User: The target is a SWIM-type domain-containing protein from Lampyrinae, possibly just one domain of it, and the binder is a nanobody, numbered sequentially along its chain.

Target: MALVRELSFALLNDAEESYKQNGKFLEEVLQSLHDVFGEVFVKSADFLETGEVVRYETPNAIRAVLKVGNKKEVYTLFDDINFCHCGTFARVLSGEGLLTCEHVLAARLARISGRMKVNRLTDLQYVEFVSDLVDYIKE

Starting nanobody: QVQLQESGGGLVQAGGSLRLSCAASGSNFGNRIMGWYRQAPGKQREFVAISSSTFTIYAGSVKGRFTISRDNAKNTVYLQMNSLEPEDTAVYYCNVLLGAQFYWGQGTQVTVSA

This is the structural model for those sequences.
């Protein structure tokens, strides 16, 4: 479990370095991502083309949350944390062999490829934003 | 609502070729991610090829022999299968990803005889 997870995230780090060098995802990188993440990769790639990944941060950029989705369905993530409230991630938590969900993966791929929008919130707006998130997570 | 119908399967001798077609009906075919998968008797369904507007990925076992292509005017995705081997015998399914759900066709049988 831990070794497979660590190798999967090492693959994402390698993909990031490759993207920095080449300005695009190389075919072999995409193939490796698909070999490791399977259908979750396919959904994440589609999500990058049809949805949005937005980073909402405080003015000093110290605190941030990510929104992955569209107006109809939006999931809140934290940077560098492998967690999501979606049904796919519930299967990760139940030990069904999944490494992550399409939203977490899409967020990482968006960061790698420069497809993440950044919106700066005032400190007050950020507090309200986080308060709504806490209520959502509880129910 | 999307419905997919595969066609073009059949019996072919080893070394031969087949071209599978997957016609989409309904709406929103566009530049969505579409793929081909296959399931041999007694095995799990396996990935064959995926096409999007920006990339194409093949399973290692078919790379160089199979080519996925699309005709958006006809809402159709194709799988050109060359140099067929008996191990390619399977039911081939196409799919499309819409709204975070996969939609599957009914499948078409490909049988490769020695």
């Amino acid at each position: 479990m831990a070794l497979v997870r660590e190798l999967s995230f090492a693959l994402l780090n390698d993909a990031e370095e490759s993207y920095k060098q080449n300005g695009k995802f190389l075919e072999e990188v995409l193939q490796s991502l698909h070999d490791v993440f399977g259908e979750v990769f396919v959904k994440s790639a589609d999500f990058l083309e049809t949805g949005e990944v937005v980073r909402y941060e405080t003015p000093n950029a110290i605190r941030a949350v990510l929104k992955v989705g569209n107006k109809k369905e939006v999931y809140t993530l934290f940077d560098d944390i492998n967690f999501c409230h979606c049904g796919t991630f519930a299967r990760v938590l139940s030990g069904e062999g999944l490494l992550t969900c399409e939203h977490v993966l899409a967020a990482r791929l968006a960061r790698i490829s420069g497809r993440m929008k950044v919106n700066r919130l005032t400190d007050l707006q950020y507090v309200e934003f986080v308060s709504d998130l806490v209520d959502y997570i509880k129910e | 609502q999307v419905q997919l119908q595969e066609s073009g399967g059949g019996l072919v001798q080893a070394g031969g070729s087949l071209r599978l077609s997957c016609a989409a009906s309904g709406s929103n075919f566009g530049n969505r991610i579409m793929g081909w998968y296959r399931q041999a008797p007694g095995k799990q369904r396996e990935f064959v090829a995926i096409s999007s507007s920006t990339f194409t990925i093949y399973a290692g076992s078919v790379k160089g022999r199979f080519t996925i292509s699309r005709d958006n005017a006809k809402n159709t995705v194709y799988l050109q299968m060359n140099s067929l081997e008996p191990e390619d015998t399977a039911v081939y399914y196409c799919n499309v990803l819409l709204g975070a759900q996969f939609y599957w066709g009914q499948g078409t049988q490909v049988t490769v005889s020695a």

Where is the site?

Reply: It is a mostly helical surface, including target L30, Q31, H34 and much of the stretch from E39 to T50. All structures and binding outcomes here are computed from models, not measured. Each variant is compared with the reference, the best design so far.

User: Binder I57, in CDR2, packs against target L30, Q31 and F41. What does I57L do?

Reply: The mutation is computed to be favorable, and the variant becomes the reference. L57 keeps L30 and Q31 but trades F41 for H34, while binder R32 gains a salt bridge to target D46. Leucine branches farther from the backbone, which may suit this patch, though the salt bridge could also contribute.

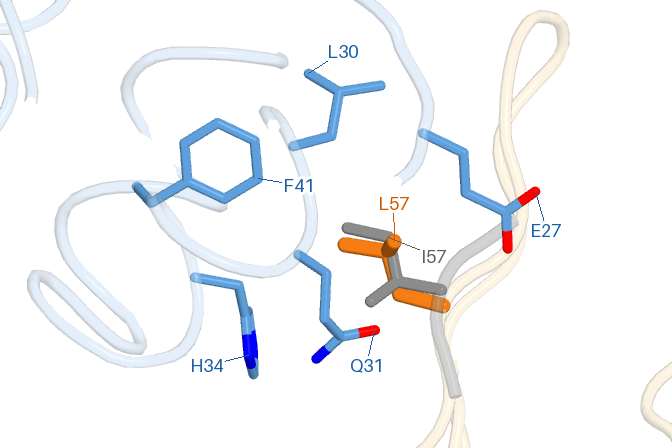
I57L beside target E27, L30, Q31, H34 and F41, with the old side chain gray, the new one orange and target residues blue. Throughout, dashed lines are the polar contacts of just the one model drawn; some don't hold up in repeat predictions, and the text doesn't count them.

User: Nearby, binder F55 rests on target L30, F41 and A45. How does F55V fare?

Reply: Predicted binding is much weaker, and the model cannot place the nanobody with confidence. Valine is probably too short to cover the hydrophobic patch that the ring spans.

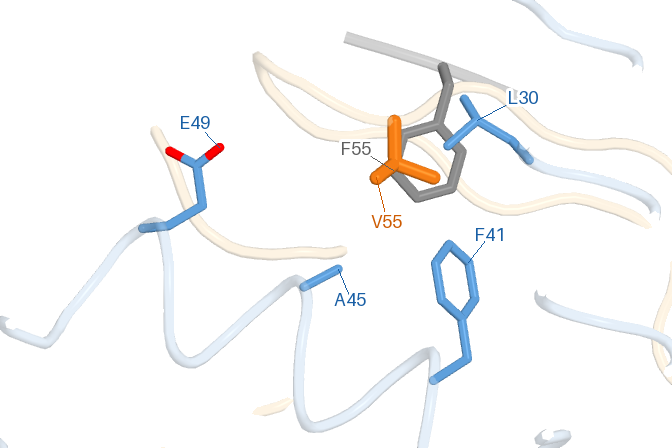
F55V with target L30, F41, A45 and E49.

User: What about I50H? Binder I50, also in CDR2, only grazes target H34 and V42.

Reply: This variant scores far below the reference and has no reliable docked structure. Such light contacts don't explain the loss, but a polar ring may fit poorly where isoleucine sits.

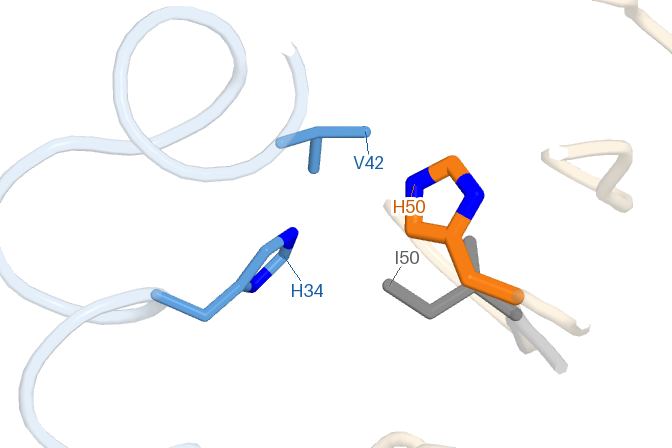
I50H with target H34 and V42.

User: Binder L57 lies against target L30, Q31 and H34. What happens with L57Y?

Reply: It is expected to reduce affinity sharply, leaving the binding geometry uncertain. The large ring and its hydroxyl may be hard to accommodate where leucine fits.

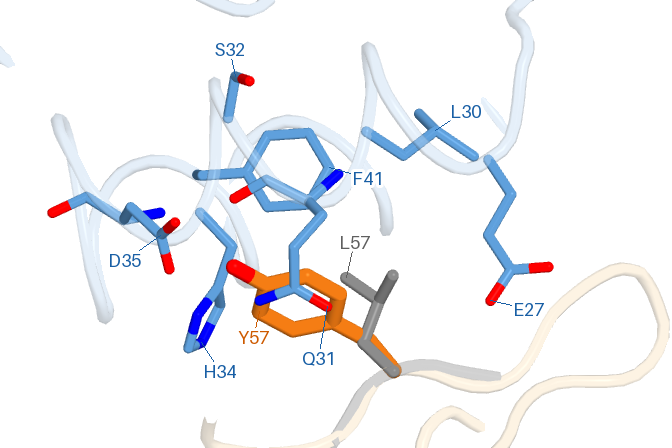
L57Y, overlaid on the earlier design's pose, with target E27, L30, Q31, S32, H34, D35 and F41.

User: In CDR1, binder R32 has that salt bridge to target D46. And R32K?

Reply: The variant is expected to be a weaker binder. K32 loses the bridge and only brushes target T50. Charge alone seems insufficient, perhaps because lysine lacks the reach and broad hydrogen-bonding group of arginine.

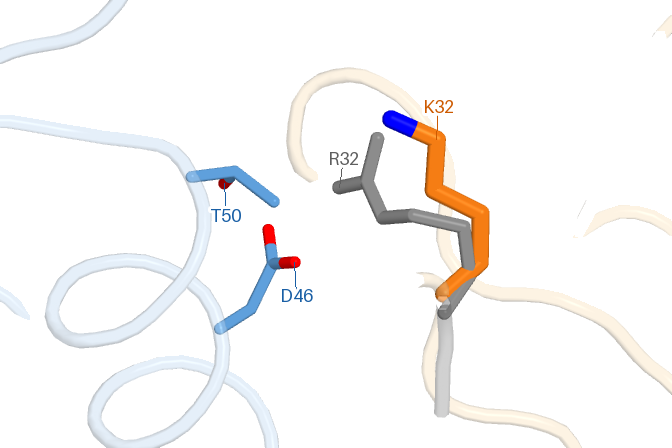
R32K with target D46 and T50.

User: Binder L97, in CDR3, packs against target V42, K43 and D46. How does L97N compare?

Reply: It is computed to be unfavorable. N97 retains K43 and D46 but loses V42, although binder A100 picks up packing with target K43 and E102. A polar amide is probably a poor substitute for leucine against the nonpolar valine.

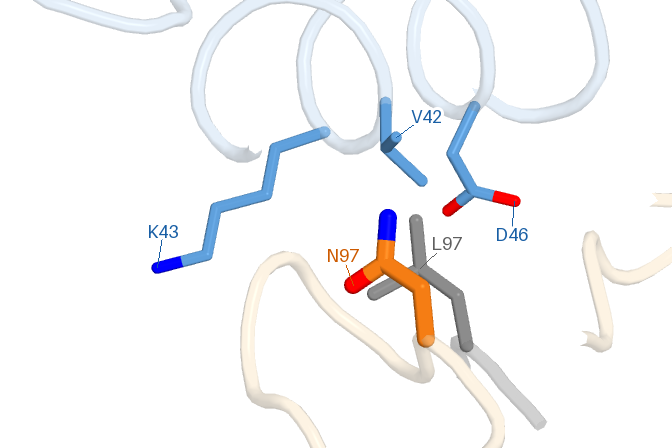
L97N with target V42, K43 and D46.

User: Binder F102, in the same loop, contacts target E39, V42 and K43. What does F102Y change?

Reply: Predicted binding is about the same, so F102 stays. Tyrosine hydrogen-bonds to E39 and packs against it, but gives up the packing on V42 and K43. The gain and loss may cancel.

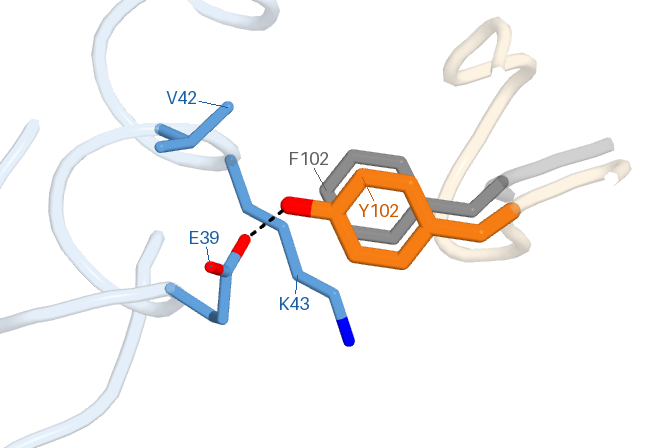
F102Y with target E39, V42 and K43.

User: Back in CDR2, binder S53 makes only glancing contact with target E49. What comes of S53Q?

Reply: The mutation is expected to enhance affinity and is carried forward with I57L. Q53 hydrogen-bonds to E49 through its own backbone, so the benefit may come from how the loop sits more than from the new amide.

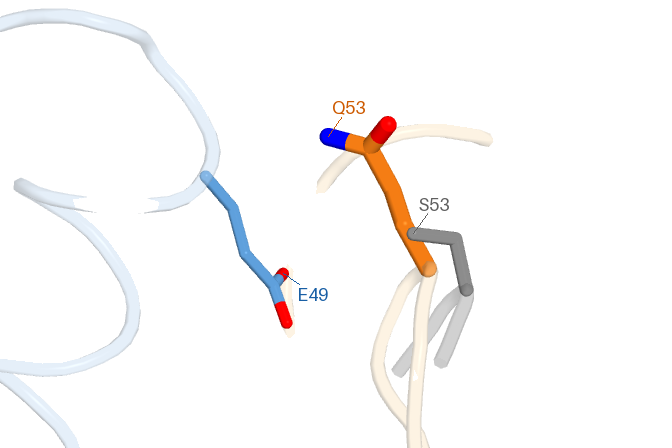
S53Q with target E49.

User: Its neighbor, binder T54, hydrogen-bonds to target E49. How about T54L?

Reply: It scores level with the reference, which keeps T54. L54 bonds to E49 through its backbone and packs against it, and binder I33 now packs there too. These contacts plausibly make up for the missing hydroxyl.

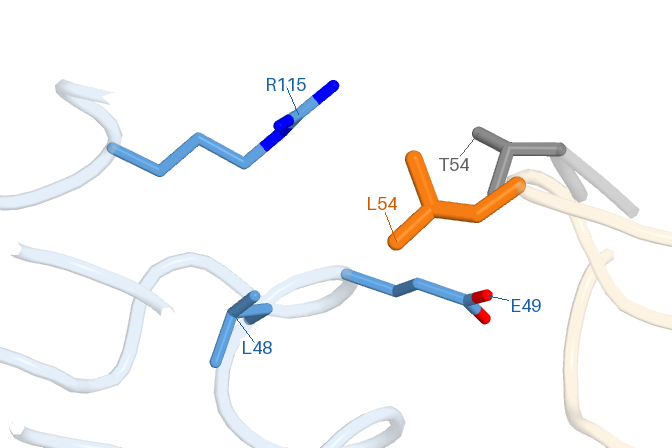
T54L with target L48, E49 and R115.

User: What does L57S do at the binder position that meets target L30, Q31 and H34?

Reply: The variant is expected to be a far weaker binder, and no trustworthy complex emerges. Small, polar serine likely leaves bare the surface that leucine covers.

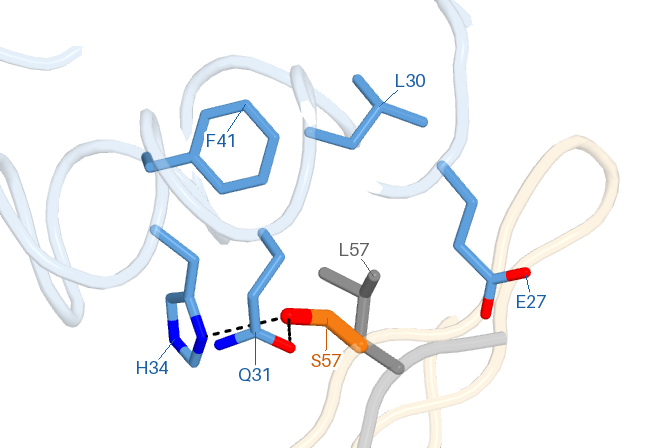
L57S with target E27, L30, Q31, H34 and F41.

User: And L57F, replacing the same leucine against target L30, Q31 and H34?

Reply: Predicted binding is weaker, so L57 stays. F57 keeps those partners and adds target E27 and F41, and binder T54 gains a backbone hydrogen bond to target E49. However, binder F55 loses its packing on F41. The ring may crowd its neighbor, so touching more of the target need not mean fitting better.

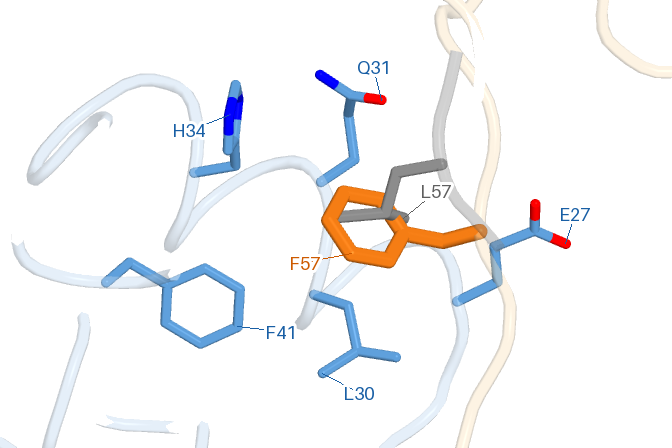
L57F with target E27, L30, Q31, H34 and F41.

User: Binder G99, in CDR3, just skims target N70. What is the effect of G99Q?

Reply: It is computed to be roughly neutral and is not kept. Q99 only lightly touches target N70 and K72, while binder A100 gains a backbone hydrogen bond to target K43. The side chain probably lies too near the edge of the interface to add much.

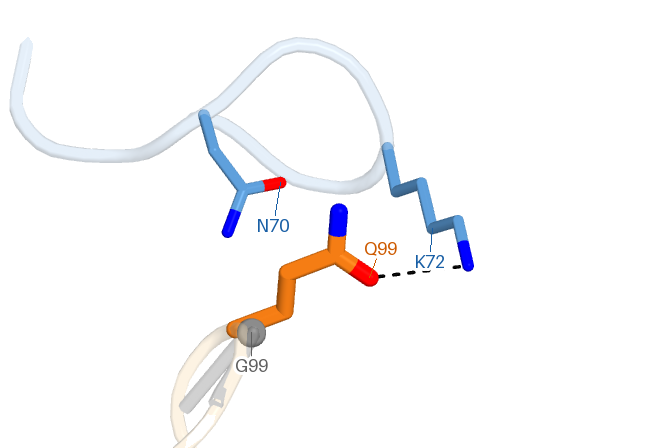
G99Q with target N70 and K72.

User: How does F55L fare, given the binder ring's contacts with target L30, F41 and A45?

Reply: It is computed to be strongly unfavorable, with no dependable placement on the target. Together with F55V, this suggests that hydrophobicity is not enough and that the patch needs the size or flat shape of the ring.

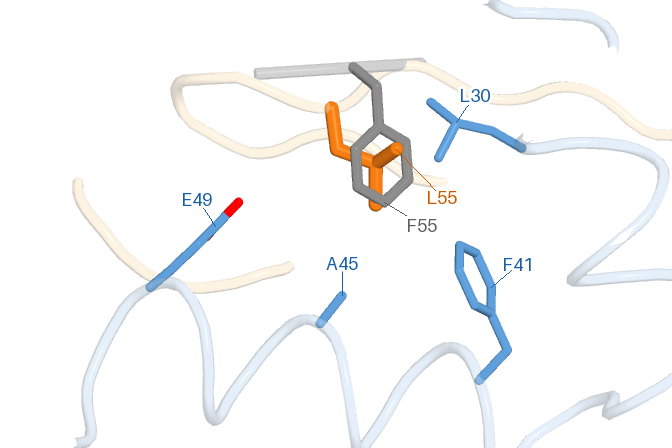
F55L with target L30, F41, A45 and E49.

User: Binder Q53 has its backbone hydrogen bond to target E49. What about Q53R?

Reply: Expected affinity is essentially unchanged, and Q53 remains. R53 keeps that bond and adds one to the backbone of E49, but forms no salt bridge. Glutamine and arginine may perform alike because both support the same backbone contact.

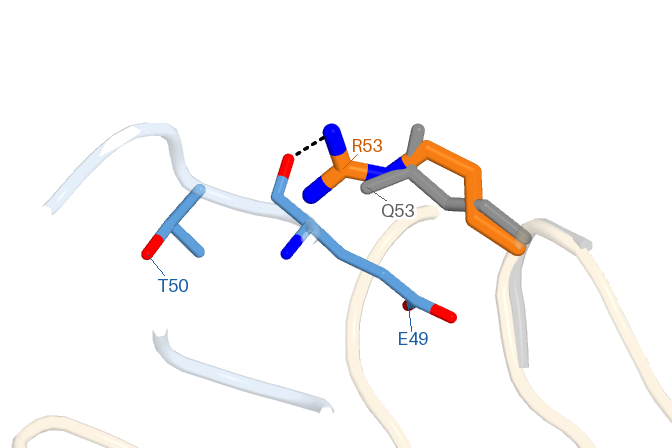
Q53R with target E49 and T50.

User: Binder A100, in CDR3, lightly touches target K43, F47 and N70. What does A100N do?

Reply: The variant scores above the reference and replaces it. N100 packs against target K43 and F47, hydrogen-bonds to K43 through its backbone, and forms a hydrogen bond with target E102. Asparagine appears long enough to fill the gap and polar enough to suit the charged residues around it.

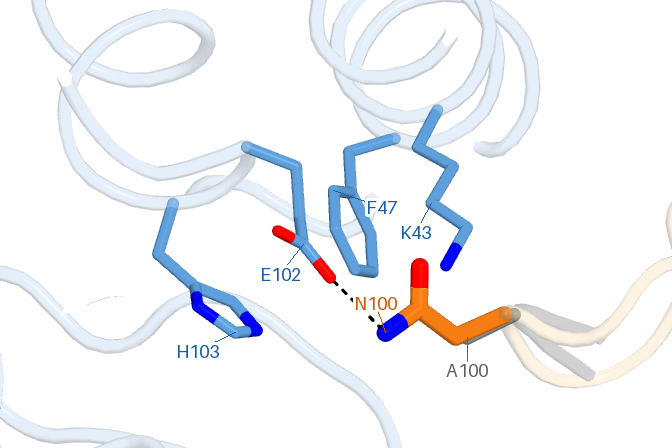
A100N with target K43, F47, E102 and H103.

User: Which design is best overall?

Reply: The one combining I57L, S53Q and A100N. Its predicted binding is much stronger than that of the starting nanobody, and its interface is modeled with confidence.

Final nanobody: QVQLQESGGGLVQAGGSLRLSCAASGSNFGNRIMGWYRQAPGKQREFVAISSQTFTLYAGSVKGRFTISRDNAKNTVYLQMNSLEPEDTAVYYCNVLLGNQFYWGQGTQVTVSA

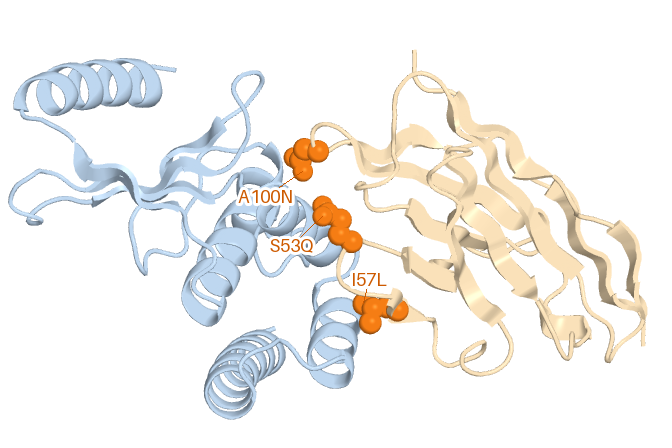
The whole final complex, with the target pale blue, the binder pale orange and the side chains that differ from the start as orange spheres.

User: So what does this target want from a binder?

Reply: The predictions favor closely fitted hydrophobic side chains on the helices: phenylalanine at binder 55 against target L30, F41 and A45, leucine at 57 against L30, Q31 and H34, and leucine at 97 against V42, K43 and D46. Binder I33 and F47 add packing, and binder K63 pairs with target E27, though no variant tests these.

Around that core, they favor hydrogen bonds from CDR2 to target E49, with glutamine or arginine at binder 53, and asparagine at binder 100 reaching target K43 and E102. Arginine is preferred to lysine at binder 32, although its salt bridge is not among the final design's contacts. Binder 54, 99 and 102 tolerate the alternatives tried, without predicted gain.

The changes to avoid in the binder are smaller aliphatic residues at 55, serine or aromatic rings at 57, histidine in place of I50, and asparagine in place of L97.